A nanobody against a Ruminococcus transcriptional regulator

Target: MLKVEMKEINSIIGTVNGIYREAARKLGVSDSELNILYMIYDQGEGCRQSTICRMTNLPRTTVNSSLRRLEKAGMIYLKQGEGRNTLIYLTPRGSEHMKSTAERLVAAENAFYTRWTAEEREQFTALYRRFAQDLAAEVEKI

Starting nanobody: QVQLVESGGGLVQAEGSLRLSCLVSGDVDGVLSMGWYRQAPGKQREFVARITGNGDTDYADSVRGRFTISKDNSKKTLYLQMGSLQPEDTAVYYCRLLSLEDYWGQGTQVTVSS

Predicted structure:
Amino acid sequence: MLKVEMKEINSIIGTVNGIYREAARKLGVSDSELNILYMIYDQGEGCRQSTICRMTNLPRTTVNSSLRRLEKAGMIYLKQGEGRNTLIYLTPRGSEHMKSTAERLVAAENAFYTRWTAEEREQFTALYRRFAQDLAAEVEKI
Amino acid sequence: QVQLVESGGGLVQAEGSLRLSCLVSGDVDGVLSMGWYRQAPGKQREFVARITGNGDTDYADSVRGRFTISKDNSKKTLYLQMGSLQPEDTAVYYCRLLSLEDYWGQGTQVTVSS
């Protein structure tokens, strides 16, 4: 059975992950913090900590420790939501932090991604999702 | 459970307009994007328009300038305003909500007569 095709894609994924780690380094934040800030930016103020955990696929302890660090640094404040959910809000200093980190990353992504055609963006997203779904299904069989 | 229900389809003459609606029911968490897709008889389902969580929009080239996607978060409703309709726009139009899971409506028929 031929398996050479996946080696190329796996190499590309590794390269992309390395580029995102370099972006975090240049922005002065950890990889986990950048990911969390990105999702808070995307979901908006008042989003749930549980949503951030699910969307980032980061361990709950990692998300919790990162949020506590941001709170101690005066970047966010947390409110008790319904049930056991914690809601995340930005302080004015947190909004400035967001502009210097996640927003710059989004801008860098958009600098090239908007030059793709809408069909290319749709196809890329659809194939990447199918890849994740098919891989998950086959990994489950292990 | 999340459900998507499309409405607003029907028969319209060429150059006419229609507005499709998609009502989202249920508790949806972590929405990445919402969009419209269409499928003509004997053809593959194709992308029409998408709106992301932060409000950015994207359109297939075939509908750019004629169709407008929008949403009203308070009404949990996604819209597609279709203008300058042509017979080739005839299709079943599907609403899609992408979150951690991928949700599809059952579709609404749009028929454009000459």
């Amino acid at each position: 059975m031929l398996k050479v095709e996946m080696k190329e894609i796996n190499s590309i994924i590794g390269t992309v992950n390395g580029i995102y780690r370099e972006a975090a380094r240049k922005l002065g934040v950890s990889d986990s913090e950048l990911n969390i800030l990105y999702m808070i930016y995307d979901q908006g103020e008042g989003c749930r900590q549980s949503t951030i955990c699910r969307m980032t696929n980061l361990p709950r302890t990692t998300v919790n420790s990162s949020l506590r660090r941001l709170e101690k640094a005066g970047m966010i404040y947390l409110k008790q939501g319904e049930g056991r959910n914690t809601l995340i809000y930005l302080t004015p200093r947190g909004s400035e932090h967001m502009k210097s980190t996640a927003e710059r990353l989004v801008a860098a992504e958009n600098a090239f991604y908007t030059r793709w055609t809408a069909e290319e963006r749709e196809q890329f997203t659809a194939l990447y999702r199918r890849f994740a779904q098919d891989l998950a299904a086959e990994v489950e069989k292990i | 459970q999340v459900q998507l229900v499309e409405s607003g389809g029907g028969l319209v003459q060429a150059e006419g307009s229609l507005r499709l609606s998609c009502l989202v029911s249920g508790d949806v968490d972590g929405v990445l994007s919402m969009g419209w897709y269409r499928q003509a008889p004997g053809k593959q389902r194709e992308f029409v328009a998408r709106i992301t969580g932060n409000g950015d929009t994207d359109y297939a080239d075939s509908v750019r300038g004629r169709f407008t996607i929008s949403k009203d978060n308070s009404k949990k409703t996604l819209y597609l305003q279709m203008g300058s309709l042509q017979p080739e726009d005839t299709a079943v139009y599907y609403c899609r909500l992408l979150s951690l899971e991928d949700y599809w409506g059952q579709g609404t028929q749009v028929t454009v007569s000459s």

The site on this Ruminococcus transcriptional regulator is mostly helical. It includes Y41, D42, Q43, T51, R54, M55 and a loop residue, R48, together with A118, R121, E122 and R129. Numbering is sequential along each chain and follows no antibody scheme. All structures and binding effects here come from computation, not measurement. Mutations are always in the binder, and each variant is compared with the parent sequence, the best design so far.

1. With D29Y/R50K/L100D, the binder is predicted to hold the target far more loosely. No reliable pose emerges. In the parent, CDR1's D29 pairs with target R54, CDR2's R50 with target E122, and CDR3's L100 packs against R54. Losing the first pair and charging a hydrophobic contact could both hurt.

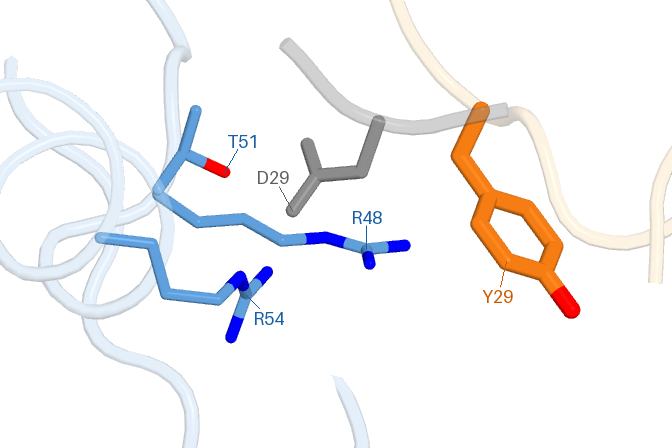
D29Y overlaid on the parent pose near target R48, T51 and R54, with the old side chain gray, the new orange and target residues blue. In every panel, a dashed line is a polar contact in that particular model; the text goes by what most predictions agree on, which may be fewer bonds.

2. Introducing Y59E/R96S/D102G sharply decreases predicted affinity. The binder cannot be placed with confidence. Y59 and D102 only graze the target in the parent, but R96 in CDR3 forms a salt bridge with target E122 that serine cannot supply.

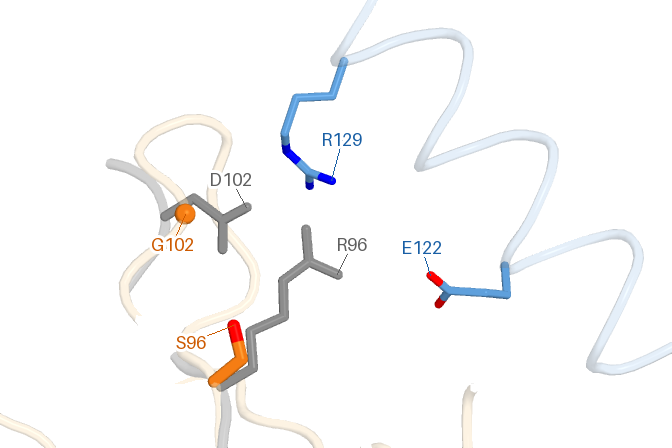
R96S and D102G overlaid on the parent pose near target E122 and R129.

3. The D58N/R96S variant weakens the modelled interaction. Its pose is also uncertain. Both mutations remove a charge used in a salt bridge, D58 in CDR2 with target R121 and R96 with target E122, which plausibly explains the loss.

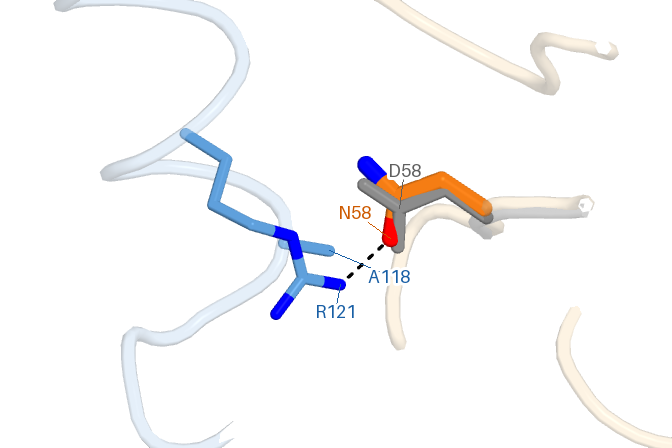
D58N with target A118 and R121.

4. On this prediction, D27F/L98P/L100I would make binding much weaker. No dependable pose is found. The parent's L98 and L100 lie against target R129 and R54, while D27 skims target R48. Proline may distort CDR3, though its effect is not isolated.

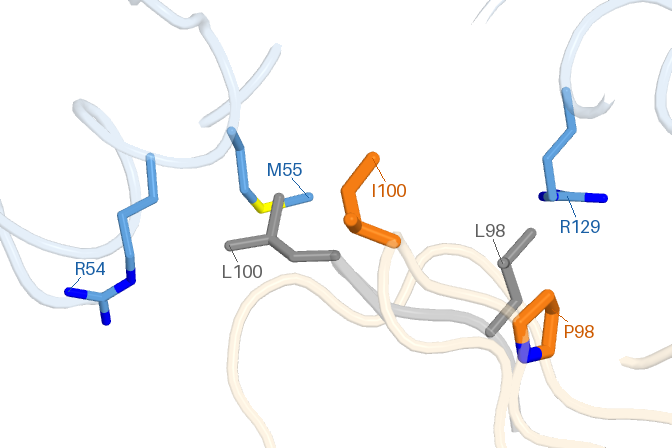
L100I and L98P overlaid on the parent pose near target R54, M55 and R129.

5. Variant R96K/L100F gives a predicted gain in affinity. It becomes the parent sequence. Where leucine meets only target R54, F100 also covers M55, and its backbone hydrogen-bonds to R129. A broad ring probably suits the methionine and the arginine's hydrocarbon stem. K96 gives up both the salt bridge to target E122 and an unfavorable approach to R129, which now pairs with binder D102.

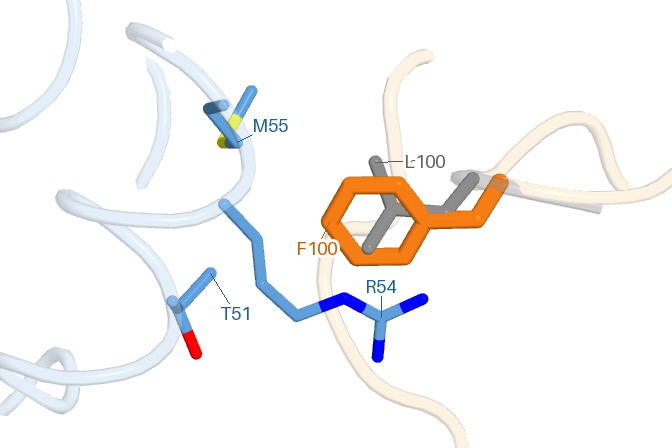
L100F with target T51, R54 and M55.

6. Once V31I/G53N/L98V is adopted, the binder is expected to bind more tightly. All three mutations are carried forward. In CDR2, N53 donates a hydrogen bond to the backbone of target D42, which glycine scarcely reaches, and this may underlie the gain. I31 keeps the backbone bond to target Q43. The shorter V98 draws away from target R129, and binder S99 and F100 lose their backbone bonds to it.

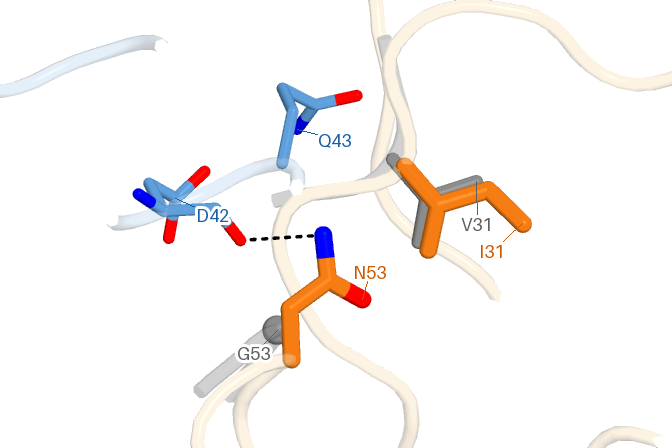
V31I and G53N with target D42 and Q43.

7. Introducing T52S/Y59V/E101N leaves predicted affinity about the same. The parent is retained. Binder positions 52 and 101 make no lasting contact before or after, and either residue at 59 merely brushes target A118, so there is little to gain or lose.

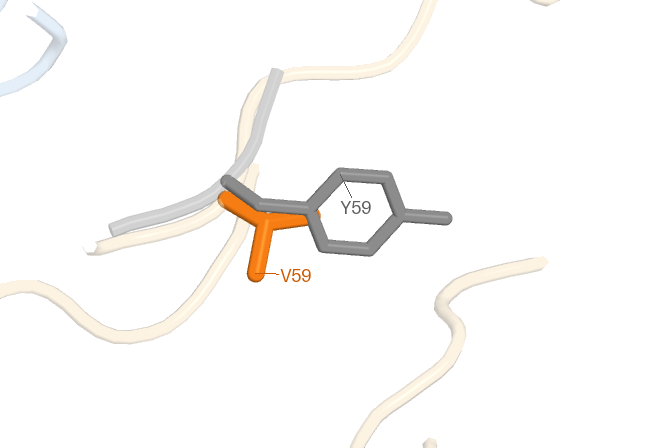
Y59V, with no target residue close enough to draw.

8. The I31T/Y59V/K96R variant strengthens the modelled interaction. It is the new parent sequence. R96 recovers its salt bridge to target E122, although it again sits near R129, which loses its pairing with binder D102. T31 keeps the backbone bond to target Q43, binder G30 adds another, and D29 pairs with target R48. V59 remains peripheral, so the restored arginine and a better seated CDR1 are the likelier contributors.

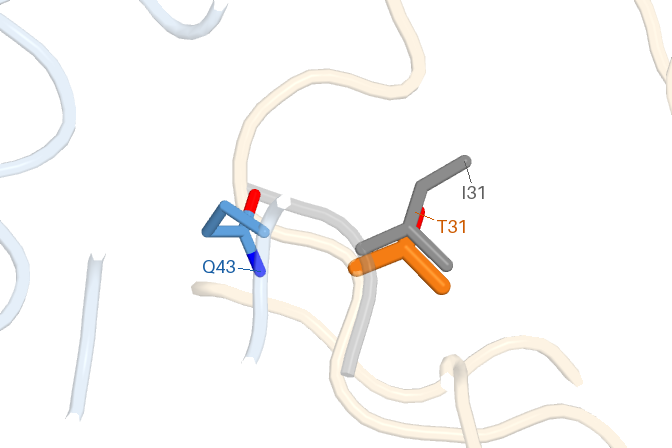
I31T with target Q43.

9. On this prediction, D27H/N53S/D58N would make binding far weaker. The pose is unresolved. In the parent, D27 and D58 pair with target R48 and R121, and N53 bonds to both the backbone and side chain of target D42. Removing both acids and shortening the amide probably undermines all three attachments.

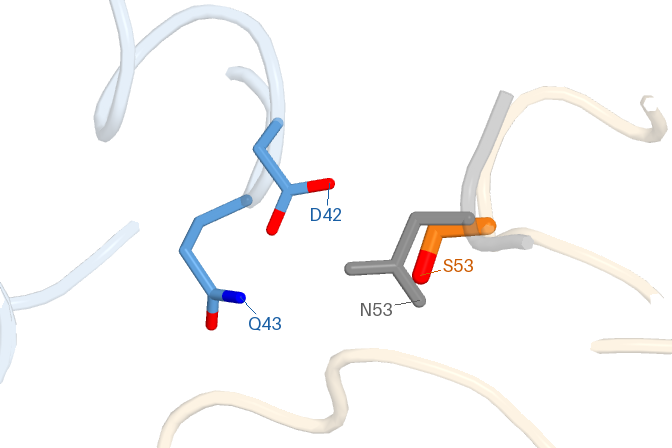
N53S overlaid on the parent pose near target D42 and Q43.

10. Variant D58E/S99A/F100L brings a predicted loss of affinity. E58 still pairs with target R121 but no longer packs against A118. L100 reaches target R54 and M55 but misses T51, which phenylalanine covers, and A99 loses a faint touch on R129. Binder D29 switches from target R48 to R54, and G30 releases Q43. Preserving charge and hydrophobicity seems insufficient without the same fit.

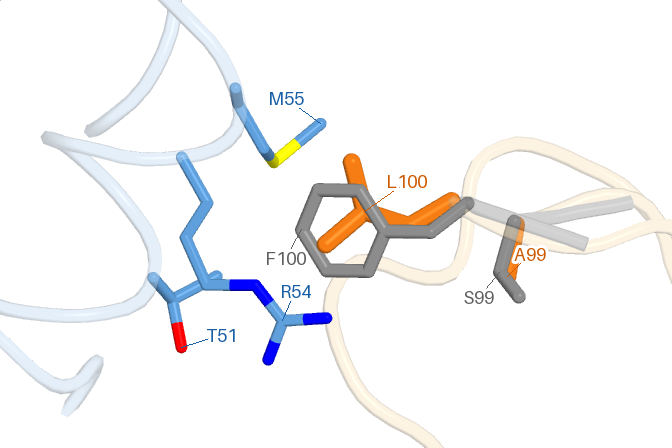
F100L and S99A with target T51, R54 and M55.

11. With D27G/G30S, the binder is predicted to bind much more loosely. No trustworthy pose remains. Glycine cannot replace D27's salt bridge to target R48, and serine may disfavor the backbone shape that lets G30 bond to target Q43.

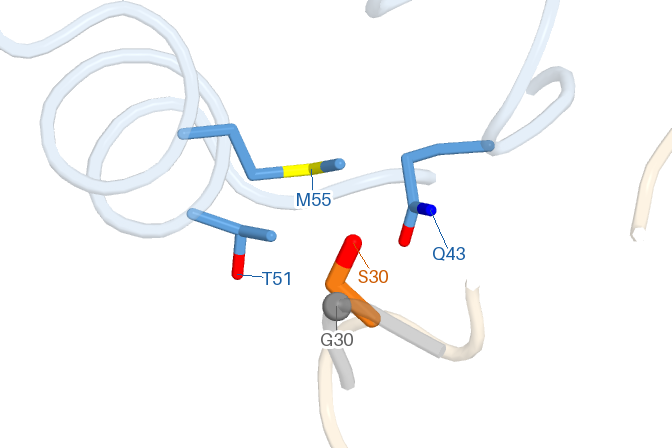
G30S overlaid on the parent pose near target Q43, T51 and M55.

12. Introducing T31E/R50P/D58W greatly decreases predicted affinity. The binder's placement is uncertain. Proline and tryptophan remove the charges that R50 and D58 offer target E122 and R121. T31 bonds to target Q43 through its backbone, so the part played by glutamate is unclear.

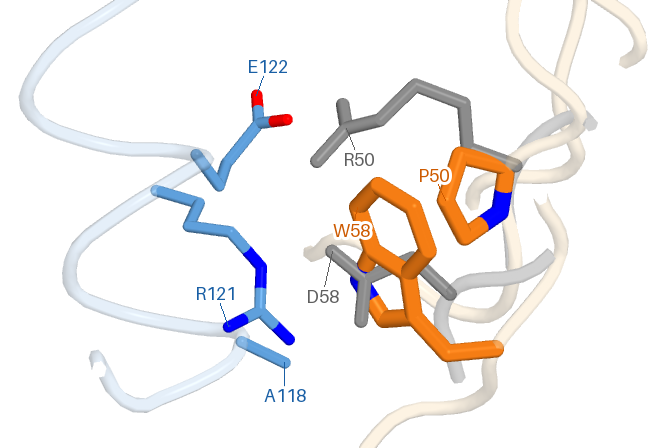
D58W and R50P overlaid on the parent pose near target A118, R121 and E122.

13. The L32I/R50L/N53F variant severely weakens the modelled interaction. The binder shifts to a different pose, with L50 against target G28, F53 against target E33, A73, M75 and H97, and I32 making no steady contact. Hydrophobic side chains cannot reproduce the polar bonds to target E122 and D42, and the new packing apparently fails to compensate.

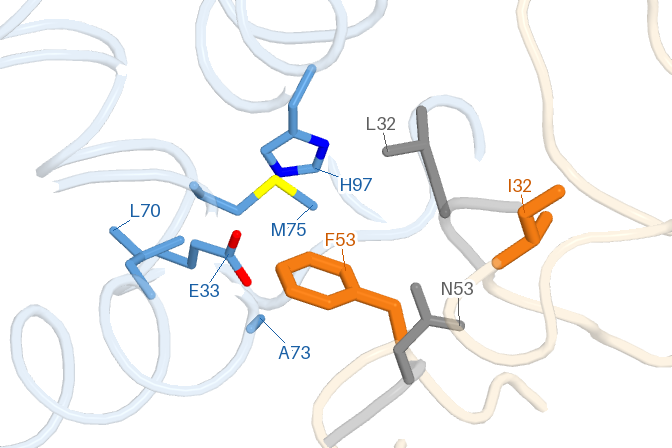
N53F and L32I, with the parent laid onto the new pose near target E33, L70, A73, M75 and H97.

14. On this prediction, L32S/E101N would make binding weaker. L32 lightly touches target D42 and M55, whereas serine grazes only M55. Position 101 stays out of contact, and E101N was tolerated in variant 7, so suspicion falls on L32S. Such small contact changes do not fully explain the loss.

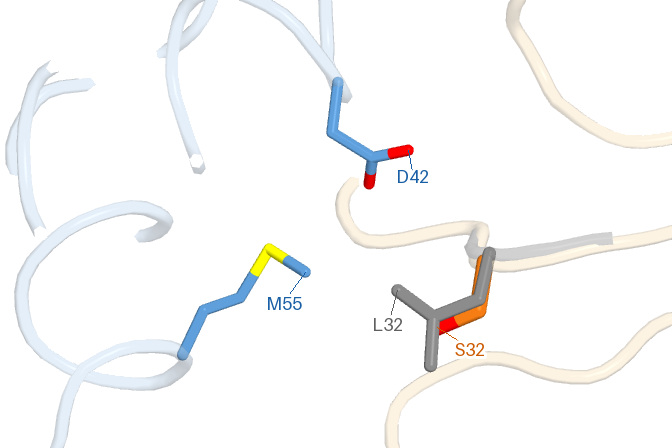
L32S with target D42 and M55.

15. Variant N54D/F100Y shows a large predicted loss of affinity. Binder position 54 loses its slight contact with target Y41. Y100 still packs on target R54 and M55 but not T51, and binder D29 gains a salt bridge to R54. The new charge or the added hydroxyl may be unwelcome, but the contacts do not account for so large a drop.

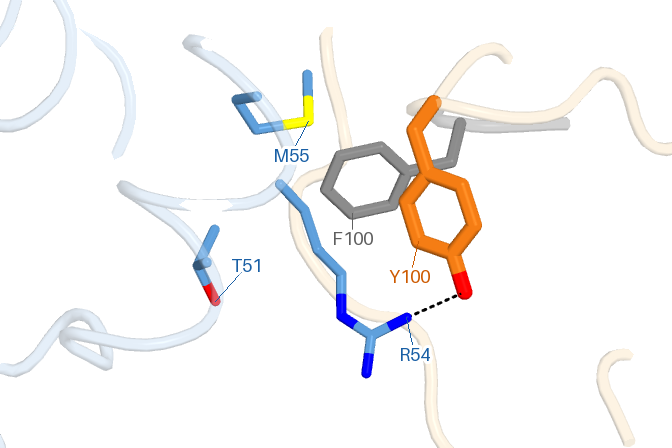
F100Y with target T51, R54 and M55.

The best design is variant 8, which differs from the start by V31T/G53N/Y59V/L98V/L100F. It is predicted to bind far better than the start, with moderate confidence in its modelled interface.

Final nanobody: QVQLVESGGGLVQAEGSLRLSCLVSGDVDGTLSMGWYRQAPGKQREFVARITNNGDTDVADSVRGRFTISKDNSKKTLYLQMGSLQPEDTAVYYCRLVSFEDYWGQGTQVTVSS

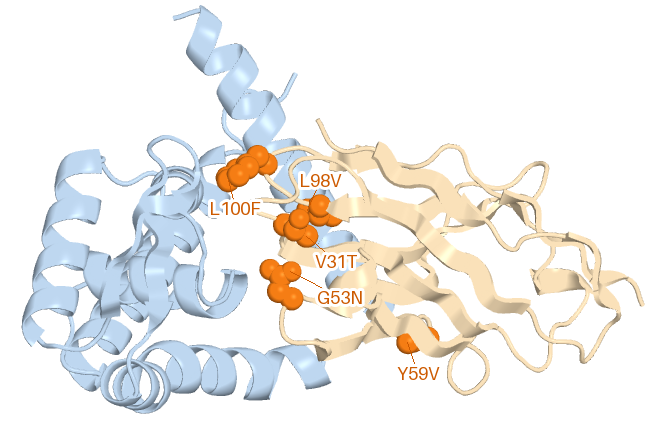
The whole final complex, with the target pale blue, the binder pale orange and side chains changed from the start as orange spheres.

For this target, the predictions favor acids at binder positions 27 and 29 facing target R48, and aspartate at 58 facing R121. Target E122 is best met by arginines at 50 and 96, supported by framework Y37 and F47. Asparagine at 53 suits target D42, the backbone of G30 and T31 engages Q43, and phenylalanine at 100 spans T51, R54 and M55. Binder positions 52, 59 and 101 appear more tolerant.

The predictions argue against removing the paired charges, making 50 and 53 hydrophobic, replacing F100 with leucine or tyrosine, or trading L32 for serine. Because every variant combines mutations, these preferences for individual residues remain inferences.